The target, a PepSY domain-containing protein from Betaproteobacteria: MNVFAKLLCATLLVASNLAWANLTRDDAAAVAQRASGGRVLSVEKSESSSQPVWRVKVVTAAGEVRVIQVDVATGQVR

The starting binder, an antibody Fv with a heavy and a light chain: VH: QVQLQESGPGLVKPSQTLSLTCSFSGFSFSSKLYGVGWIRQPSGKGLEWLAHINSRGGTSYNPSLKSRLTISKDTSKNQVSLKITSVTAADTAVYFCARIYIGLNDFDSWGQGTLVTVSS VL: DIQMTQSTSSLSASVGDRVTITCRASQSISDYLNWYQQKPGKAVKLLIYWASKLGSGVPSRFSGSGSGTDYTLTISSLQQEDFATYFCQQGYSSTFTFGQGTKLEIK

The two are predicted to dock like this:
């Protein structure tokens, strides 16, 4: 394998990592449902900060309505 | 049914590279919600997280071991590999692979583990 | 790194007992606390995730509670099959860590 081919393979691997896709609306809903055990009512994306979040509104088994924030990049829950 | 199975060499000599493979079924990397990680346990000791890789190719490593670890995936084969370079007796352990639920970061399904002994 | 401390390394108990196992984090982990059961020769089993949620197929006698830095696993009525080692794990930071384990032994 020549130097050009090795550089192309390395570039493709780096490009794949750089194309790291954010969590979708459906991903965020799934995370929030698993964390709360509740039923998802709505999902909104908030980009007003340096760390965008999905704002997932759920109704818990106890009937409480909560907003669960899910990090768009990592899926971390608040 | 989610299943994971570790495959490894059993015995490795000091200074060599330890290569492990996790083959899994019942889920795939088409979902962004799952990844695969490696955890080890020396005999009679606790669990130590080593690394994980998510469906998007993002990797995370235990910083105390990062210079010796490489995790990679083969999405088409439903396989994840871990390499540990320059092994010593301290690397003797049972090695587990496990599915991680991304975001909540629990390991919700584990393989049975494979023993790796580092000995001359 | 966030240190996870299980102050009790070994417990003796009898079938039918209520057992409580504790786990303390060196800083707040915001409910990113998971509990696992390990028996010799068996795959490790997730019991509790997100501090209090029951893992798939886990009997309801297991429950999790706590917040911030202090977390608890409770077995409400101990069964013969529950004699095992129990680990807590935090998933809050970029470096996941486990407690040292609590071995639950038959009395």
């Amino acid at each position: 394998m020549n130097v050009f081919a090795k550089l192309l393979c390395a570039t493709l691997l780096v490009a794949s990592n750089l194309a790291w896709a954010n969590l979708t609306r459906d991903d965020a809903a799934a995370v929030a449902q698993r964390a709360s055990g509740g039923r998802v009512l709505s999902v909104e994306k908030s980009e007003s900060s340096s760390q965008p979040v999905w704002r997932v509104k759920v109704v818990t088994a106890a009937g409480e309505v909560r907003v669960i924030q899910v990090d768009v990049a990592t899926g971390q829950v608040r | 049914q989610v299943q994971l199975q570790e495959s490894g060499p059993g015995l490795v000599k000091p200074s060599q590279t330890l290569s492990l493979t996790c083959s899994f079924s019942g889920f795939s990397f088409s979902s962004k919600l799952y990844g695969v990680g490696w955890i080890r346990q020396p005999s009679g000791k606790g669990l130590e997280w080593l690394a994980h890789i998510n469906s998007r190719g993002g990797t995370s490593y235990n910083p105390s071991l990062k210079s010796r670890l490489t995790i990679s995936k083969d999405t088409s084969k439903n396989q994840v590999s871990l390499k540990i370079t320059s092994v010593t007796a301290a690397d003797t352990a049972v090695y587990f692979c496990a599915r991680i639920y991304i975001g909540l970061n629990d390991f919700d399904s584990w393989g049975q583990g494979t023993l790796v002994t580092v000995s001359s | 790194d966030i240190q996870m401390t299980q102050s009790t390394s070994s417990l003796s108990a009898s079938v039918g007992d209520r057992v409580t196992i504790t786990c303390r984090a060196s800083q707040s982990i915001s409910d990113y606390l998971n509990w696992y059961q390990q028996k010799p020769g068996k795959a490790v089993k997730l019991l509790i995730y997100w501090a209090s949620k029951l893992g798939s197929g886990v009997p309801s006698r297991f429950s999790g509670s706590g917040s911030g830095t202090d977390y608890t696993l409770t077995i409400s009525s101990l069964q013969q099959e529950d004699f095992a080692t129990y680990f807590c794990q935090q998933g809050y930071s970029s470096t996941f860590t486990f407690g040292q384990g609590t071995k639950l032994e038959i009395k």

The site comprised a helical stretch of the target, bearing Asp27, Ala30, Val31, Arg34, Ala35 and Ser36, a strand from Gly75 to Arg78, and loop residues including Trp20 and Thr74. At the start, CDR-H1, CDR-H3 and CDR-L2 lay against the helix, CDR-H2 met target Trp20, and light Tyr32 hydrogen-bonded to the strand. Numbering is sequential along each chain, without any antibody numbering scheme. All structures and binding effects here were predicted by computer, not measured in a laboratory.

In each round, mutations were made in the reference, meaning the best design so far, and judged against it.

## Round 1: light 49

The light tyrosine 49 to aspartate variant lost predicted affinity. This framework tyrosine had rested against target Arg34, and the variant could not be placed reliably. An acid might seem a natural partner for arginine, but aspartate may have been too short to replace the ring's contact.

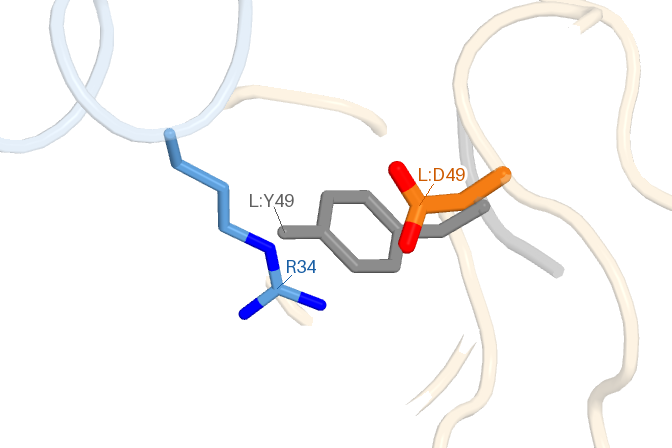
Light tyrosine 49 (gray) to aspartate (orange), beside target Arg34 (blue). Here and below, any dashes link polar atoms that lie close in one sampled model; only those that persist from model to model count as bonds in the text.

## Round 2: heavy 103

Binding-wise, the heavy glycine 103 to proline variant was predicted to be severely impaired. The CDR-H3 glycine had skimmed target residues Thr74 to Val77, and no dependable pose emerged with proline. Proline restricts the backbone and lacks an amide hydrogen, both plausible handicaps beside a strand.

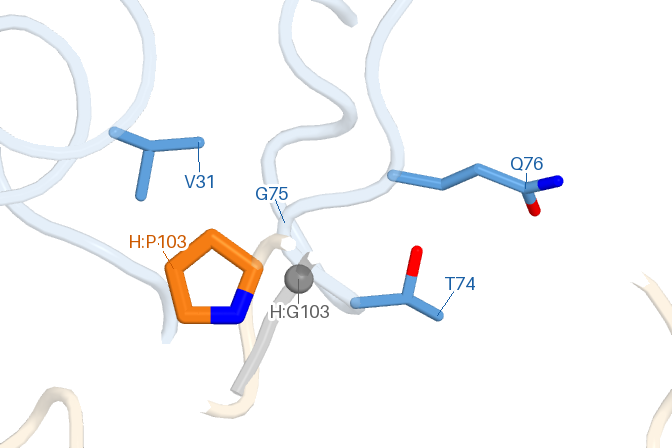
Heavy glycine 103 to proline, overlaid on the earlier pose near target Val31, Thr74, Gly75 and Gln76.

## Round 3: light 53

Changing light lysine 53 to arginine probably improved binding, according to the prediction. The lysine in CDR-L2 had leaned on target Ser36, whereas arginine reached Ala35 as well. Its broad, flat tip may have covered the end of the helix better. This variant became the reference.

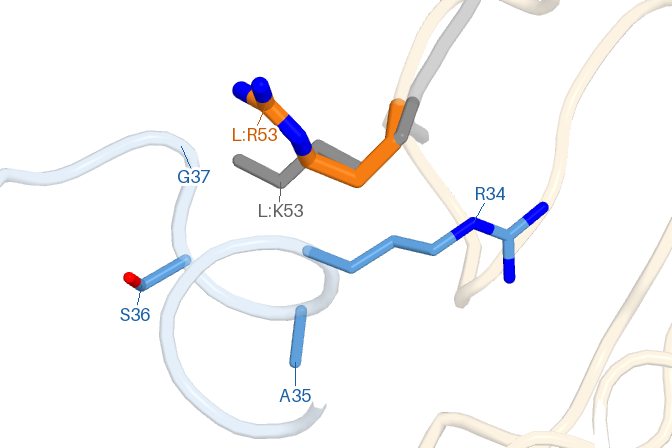
Light lysine 53 to arginine, with target Arg34, Ala35, Ser36 and Gly37.

## Round 4: heavy 54, 58, 101 and 104

The variant combining heavy asparagine 54 to glutamate, glycine 58 to serine, tyrosine 101 to proline and leucine 104 to alanine lost much of its predicted affinity. Heavy Tyr101 and Leu104 had together covered target Val31, Arg34 and Ala35, but their replacements reached only Arg34. Heavy positions 54 and 58 also lost faint contacts with target Trp20. Stripping bulk from the helix contact was a likely cause, though no mutation was isolated.

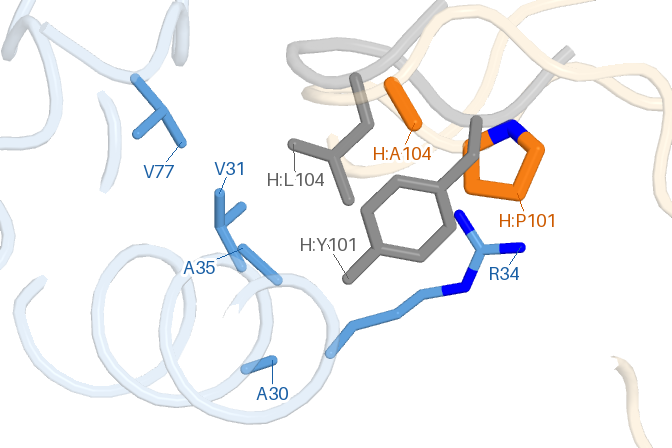
Heavy leucine 104 to alanine and tyrosine 101 to proline, facing target Val31, Arg34, Ala35 and Val77.

## Round 5: heavy 33

In modelled binding, the heavy leucine 33 to histidine variant was greatly impaired. Leucine had sat against target Asp27, while histidine met Ala30. Elsewhere, heavy Tyr101 gained a hydrogen bond to the target Ala30 backbone, and heavy Arg56 lost its packing against target Trp20. A rigid, polar ring may have suited this helix face less well than leucine.

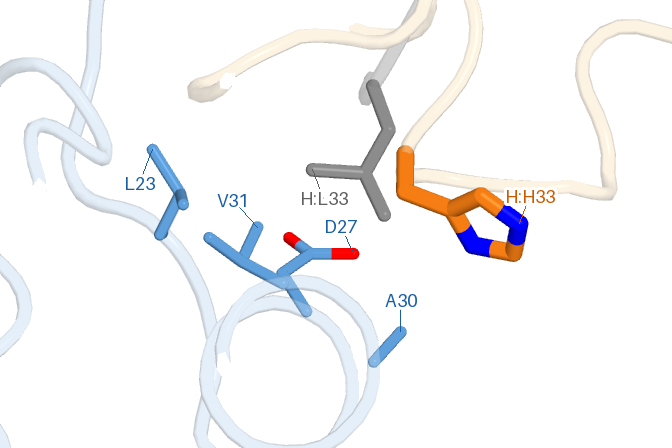
Heavy leucine 33 to histidine, among target Leu23, Asp27, Ala30 and Val31.

## Round 6: heavy 103

Mutating heavy glycine 103 to leucine was expected to weaken binding sharply. As with proline, no trustworthy pose was found. That two such different residues fared alike suggested that the loop passed too close to the target strand to house a side chain, or needed glycine's flexibility.

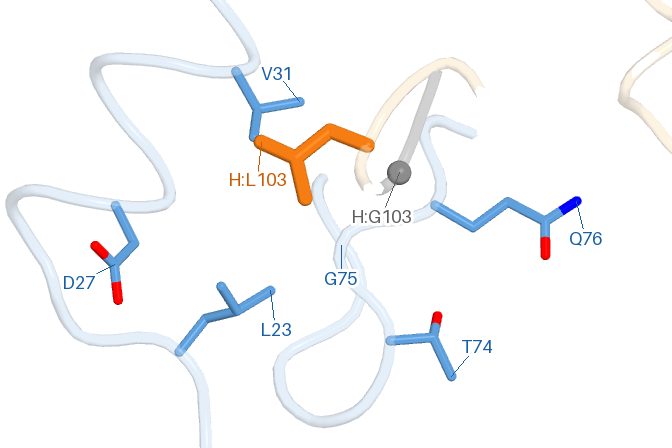
Heavy glycine 103 to leucine, overlaid on the earlier pose near target Leu23, Asp27, Val31 and Thr74 to Gln76.

## Round 7: heavy 101 and 102, light 49

The variant with heavy tyrosine 101 to phenylalanine, heavy isoleucine 102 to valine and light tyrosine 49 to glutamate gained predicted affinity. Heavy Phe101 kept target Val31 and Arg34 and added Ala35, while heavy Val102 settled against target Gly75. Light Glu49 traded the tyrosine's packing and backbone hydrogen bond at target Arg34 for a salt bridge, perhaps reaching where the shorter aspartate could not. Heavy Lys32 also formed a salt bridge with target Asp27. The credit could not be divided, and all three mutations entered the reference.

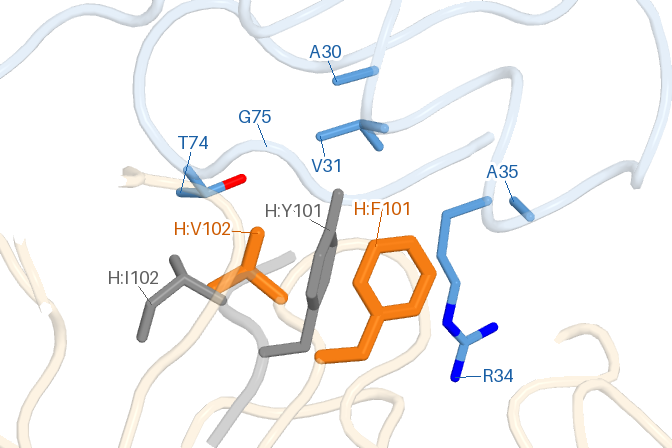
Heavy tyrosine 101 to phenylalanine and isoleucine 102 to valine, with target Val31, Arg34, Ala35 and Gly75.

## Round 8: heavy 56

Binding-wise, the heavy arginine 56 to threonine variant was computed to be impaired. Arginine had lain against target Trp20 and hydrogen-bonded to the backbone of target Ala21, Ala73 and Thr74. Threonine, apparently too short for this, only grazed Trp20 and Ala21. The binder also shifted, breaking the salt bridge between heavy Lys32 and target Asp27.

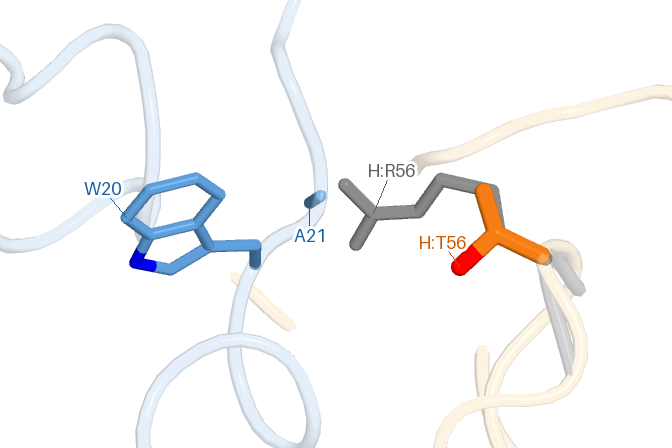
Heavy arginine 56 to threonine near target Trp20 and Ala21, with the old binder overlaid on the new pose.

## Round 9: heavy 34 and 56, light 32

Together, heavy tyrosine 34 to glutamate, heavy arginine 56 to glycine and light tyrosine 32 to arginine were predicted to impair binding severely. Neither new heavy residue held a lasting contact. Light Arg32 kept the hydrogen bond to the target Val77 backbone but lost the ring's packing against Gln76 and Val77. The binder moved, and heavy Phe101 and Val102 gave up contacts too. Any of these losses could have contributed.

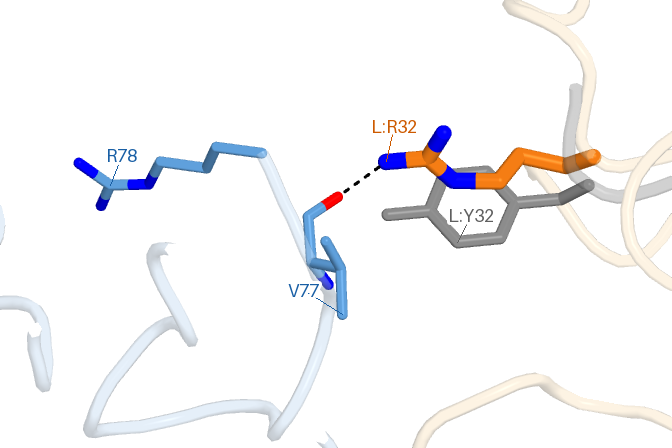
Light tyrosine 32 to arginine beside target Val77 and Arg78, with the old binder overlaid on the new pose.

## Round 10: heavy 35, 55 and 56, light 96

The variant carrying heavy glycine 35 to arginine, serine 55 to glycine and arginine 56 to glycine, plus light phenylalanine 96 to leucine, gained computed affinity. The mutated residues' own contacts did not explain this. Heavy Arg35 merely brushed target Thr74, light Leu96 made no lasting contact, and the hydrogen bonds of heavy Arg56 were gone.

However, heavy Lys32 and Asn54 now pressed against target Trp20. Adjacent glycines may have let CDR-H2 settle differently, offsetting the loss of an arginine that threonine had replaced poorly. All four mutations were carried into the reference.

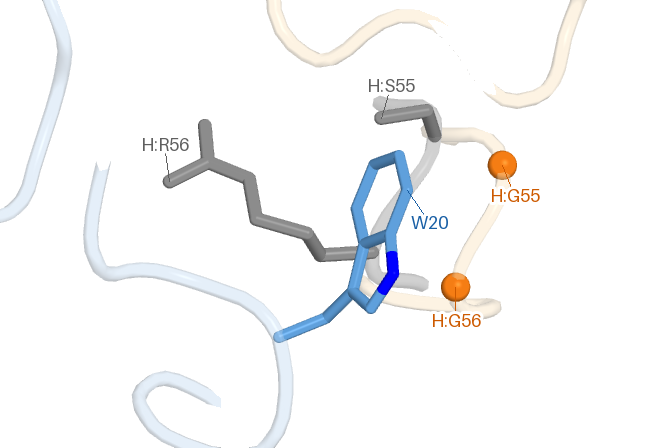
Heavy arginine 56 to glycine and serine 55 to glycine near target Trp20, with the old binder overlaid on the new pose.

## Round 11: heavy 55, light 31, 49 and 53

With heavy glycine 55 to serine and light aspartate 31 to asparagine, glutamate 49 to tyrosine and arginine 53 to lysine, modelled binding was greatly impaired. Light Tyr49 lay against target Arg34 without a salt bridge, and light Lys53 held target Ser36 but not Ala35. The pose shifted, while heavy 55 and light 31 made little or no contact in either version. The reversions at light 49 and 53 were therefore the likeliest causes.

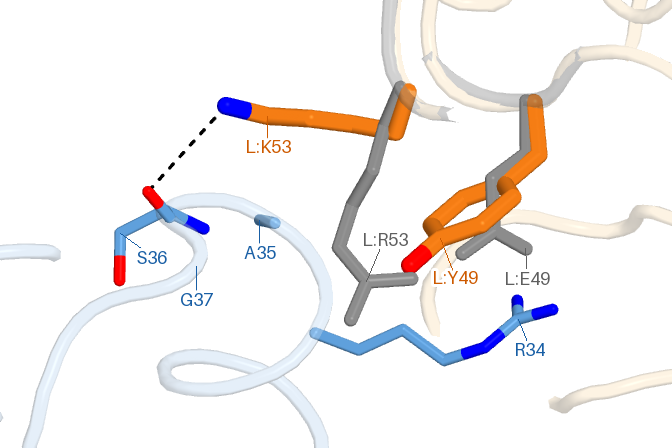
Light arginine 53 to lysine and glutamate 49 to tyrosine along target Arg34 to Gly37, with the old binder overlaid on the new pose.

## Round 12: heavy 31 and 102, light 49 and 91

Heavy serine 31 to arginine and valine 102 to threonine, with light glutamate 49 to glutamine and glycine 91 to asparagine, were expected to weaken binding drastically. In the reference, heavy Val102 touched target Gly75, light Glu49 paired with target Arg34, and the light Gly91 backbone hydrogen-bonded to target Gln76. The mutations put all of these at risk, but without a reliable pose the cause remained open.

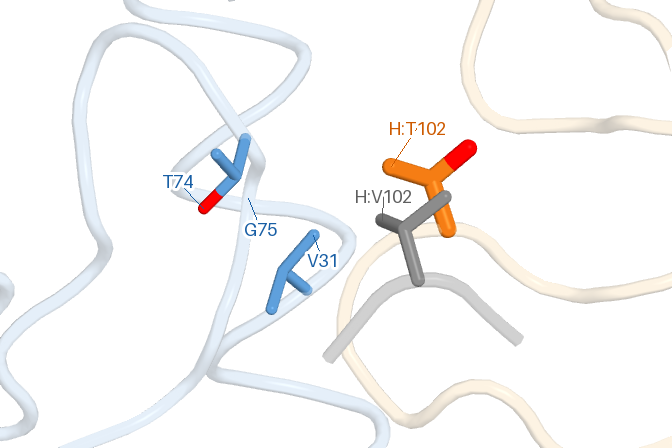
Heavy valine 102 to threonine, with target Val31, Thr74 and Gly75.

## Round 13: heavy 29, 33 and 35

The variant with heavy phenylalanine 29 to methionine, leucine 33 to lysine and arginine 35 to leucine lost a great deal of predicted affinity. Heavy Leu33 had covered target Ala30 and Val31, whereas lysine kept only Ala30. The other two positions lost their faint contacts, and heavy Lys32 came off target Trp20. Alongside the histidine result, this suggested a preference for a nonpolar residue at heavy 33, although the accompanying mutations may have mattered too.

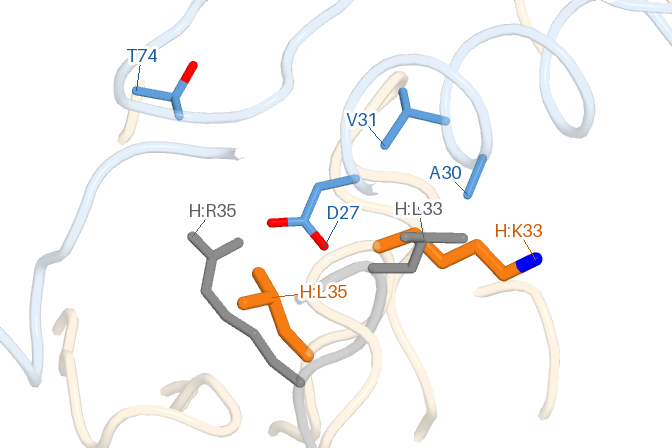
Heavy leucine 33 to lysine and arginine 35 to leucine, with target Asp27, Ala30, Val31 and Thr74.

## Round 14: light 49

Binding-wise, the light glutamate 49 to tyrosine variant was predicted to be badly impaired. Tyrosine lay along target Arg34 and hydrogen-bonded to its backbone, but the salt bridge was gone. Heavy Leu33 also lost target Val31, and heavy Phe101 lost target Ala35. This lone reversion isolated the glutamate as important in this reference, probably because it combined charge with reach.

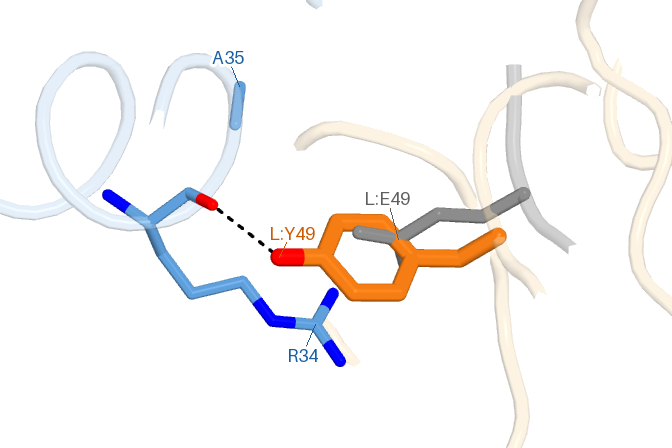
Light glutamate 49 to tyrosine, beside target Arg34 and Ala35.

## Round 15: heavy 55 and 108, light 96

Heavy glycine 55 to serine, heavy aspartate 108 to asparagine and light leucine 96 to isoleucine probably impaired binding severely, judging by the prediction. Heavy Asp108 had formed a salt bridge with target Arg34, which the neutral asparagine hardly reached. Heavy Ser55 gained a hydrogen bond to target Trp20, and light 96 still made no lasting contact. The lost charge seemed the simplest explanation, though a stiffer CDR-H2 could have contributed.

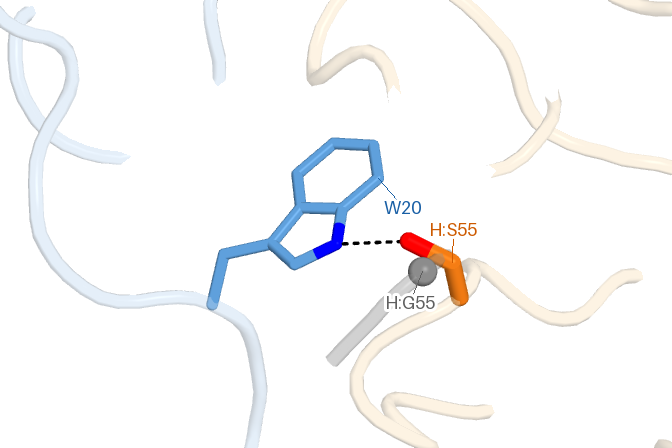
Heavy glycine 55 to serine, next to target Trp20.

## Round 16: heavy 55, 56 and 101

The variant with heavy glycine 55 to lysine, glycine 56 to arginine and phenylalanine 101 to asparagine lost much of its computed affinity. Its placement was uncertain, leaving only the old contacts as a guide. A small polar residue was unlikely to replace the ring over target Val31, Arg34 and Ala35, and two long, positive side chains may have crowded the loop near target Trp20.

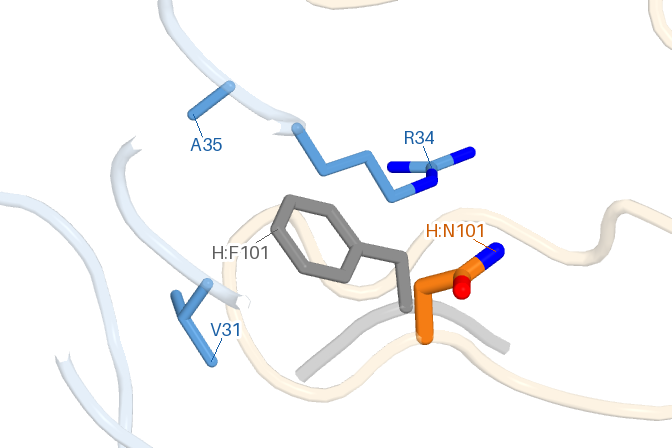
Heavy phenylalanine 101 to asparagine, facing target Val31, Arg34 and Ala35.

## Round 17: heavy 56, 101 and 105

In predicted binding, the variant with heavy glycine 56 to leucine, phenylalanine 101 to alanine and asparagine 105 to serine was greatly impaired. Heavy Ala101 kept target Arg34 but lost Val31 and Ala35. Heavy Leu56 reached target Leu18, while heavy 105 lost a faint contact with target Gln76. Removing the ring at heavy 101 again accompanied a large loss, though again alongside other mutations.

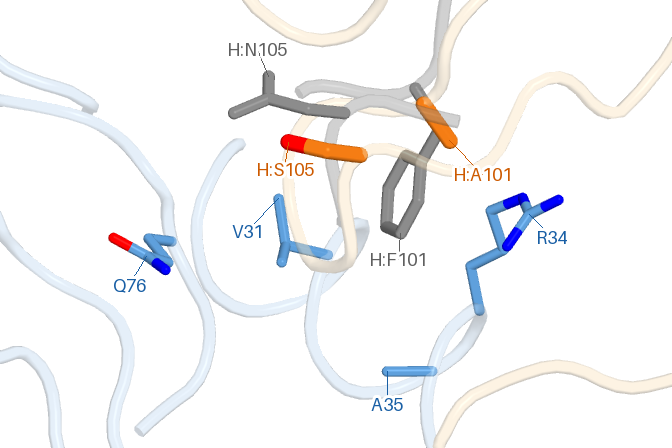
Heavy phenylalanine 101 to alanine and asparagine 105 to serine, with target Val31, Arg34, Ala35 and Gln76.

## Round 18: heavy 56

Changing heavy glycine 56 to tyrosine made essentially no difference to predicted binding. The ring rested on target Leu18 and Ala19, but heavy Lys32 and Asn54 lost their packing against target Trp20. The gains and losses apparently cancelled, and the reference kept its glycine.

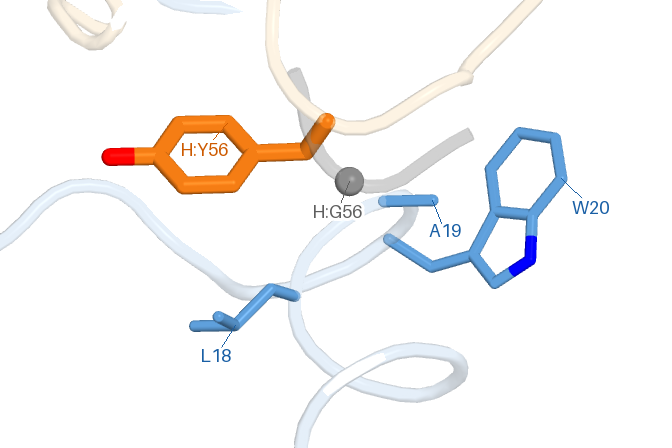
Heavy glycine 56 to tyrosine, near target Leu18, Ala19 and Trp20.

## The final design and the target's preferences

The best design was that of round 10, predicted to bind far better than the start. Its mutated residues were heavy Arg35, Gly55, Gly56, Phe101 and Val102, and light Glu49, Arg53 and Leu96.

Its sequence: VH: QVQLQESGPGLVKPSQTLSLTCSFSGFSFSSKLYRVGWIRQPSGKGLEWLAHINGGGGTSYNPSLKSRLTISKDTSKNQVSLKITSVTAADTAVYFCARIFVGLNDFDSWGQGTLVTVSS VL: DIQMTQSTSSLSASVGDRVTITCRASQSISDYLNWYQQKPGKAVKLLIEWASRLGSGVPSRFSGSGSGTDYTLTISSLQQEDFATYFCQQGYSSTLTFGQGTKLEIK

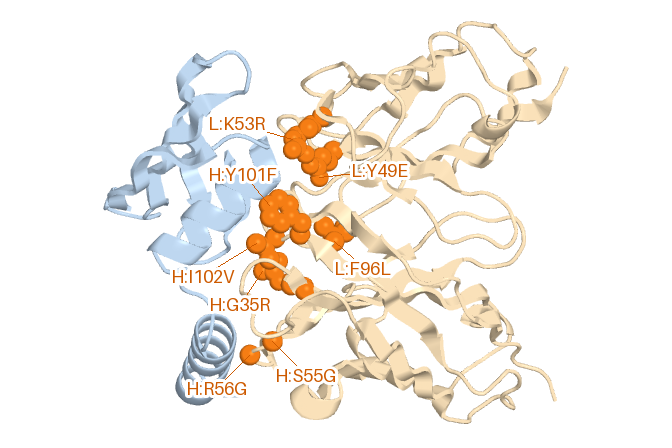
The whole final complex, with the target in pale blue, the binder in pale orange and the side chains that differ from the start as orange spheres.

The predictions favored surrounding target Arg34 with acids: heavy Asp106, heavy Asp108 and, with the most direct support, light Glu49. Over target Ala30, Val31 and Ala35 they favored nonpolar cover, from leucine at heavy 33 and an aromatic ring at heavy 101. Long basic residues flanked this patch, with heavy Lys32 pairing with target Asp27 and light Arg53 covering the helix end.

Along the strand, they favored glycine at heavy 103, whose backbone hydrogen-bonded to that of target Val77, with packing from heavy Val102 and Leu104 and light Tyr32 and Trp50. Near target Trp20, the preference depended on context, and heavy 56 accepted glycine or tyrosine in the final design.

The changes to avoid, by these predictions, were proline or bulk at heavy 103, polar residues at heavy 33, and aspartate or tyrosine at light 49. Combined mutations also argued, less directly, against removing the ring at heavy 101 or the charge at heavy 108.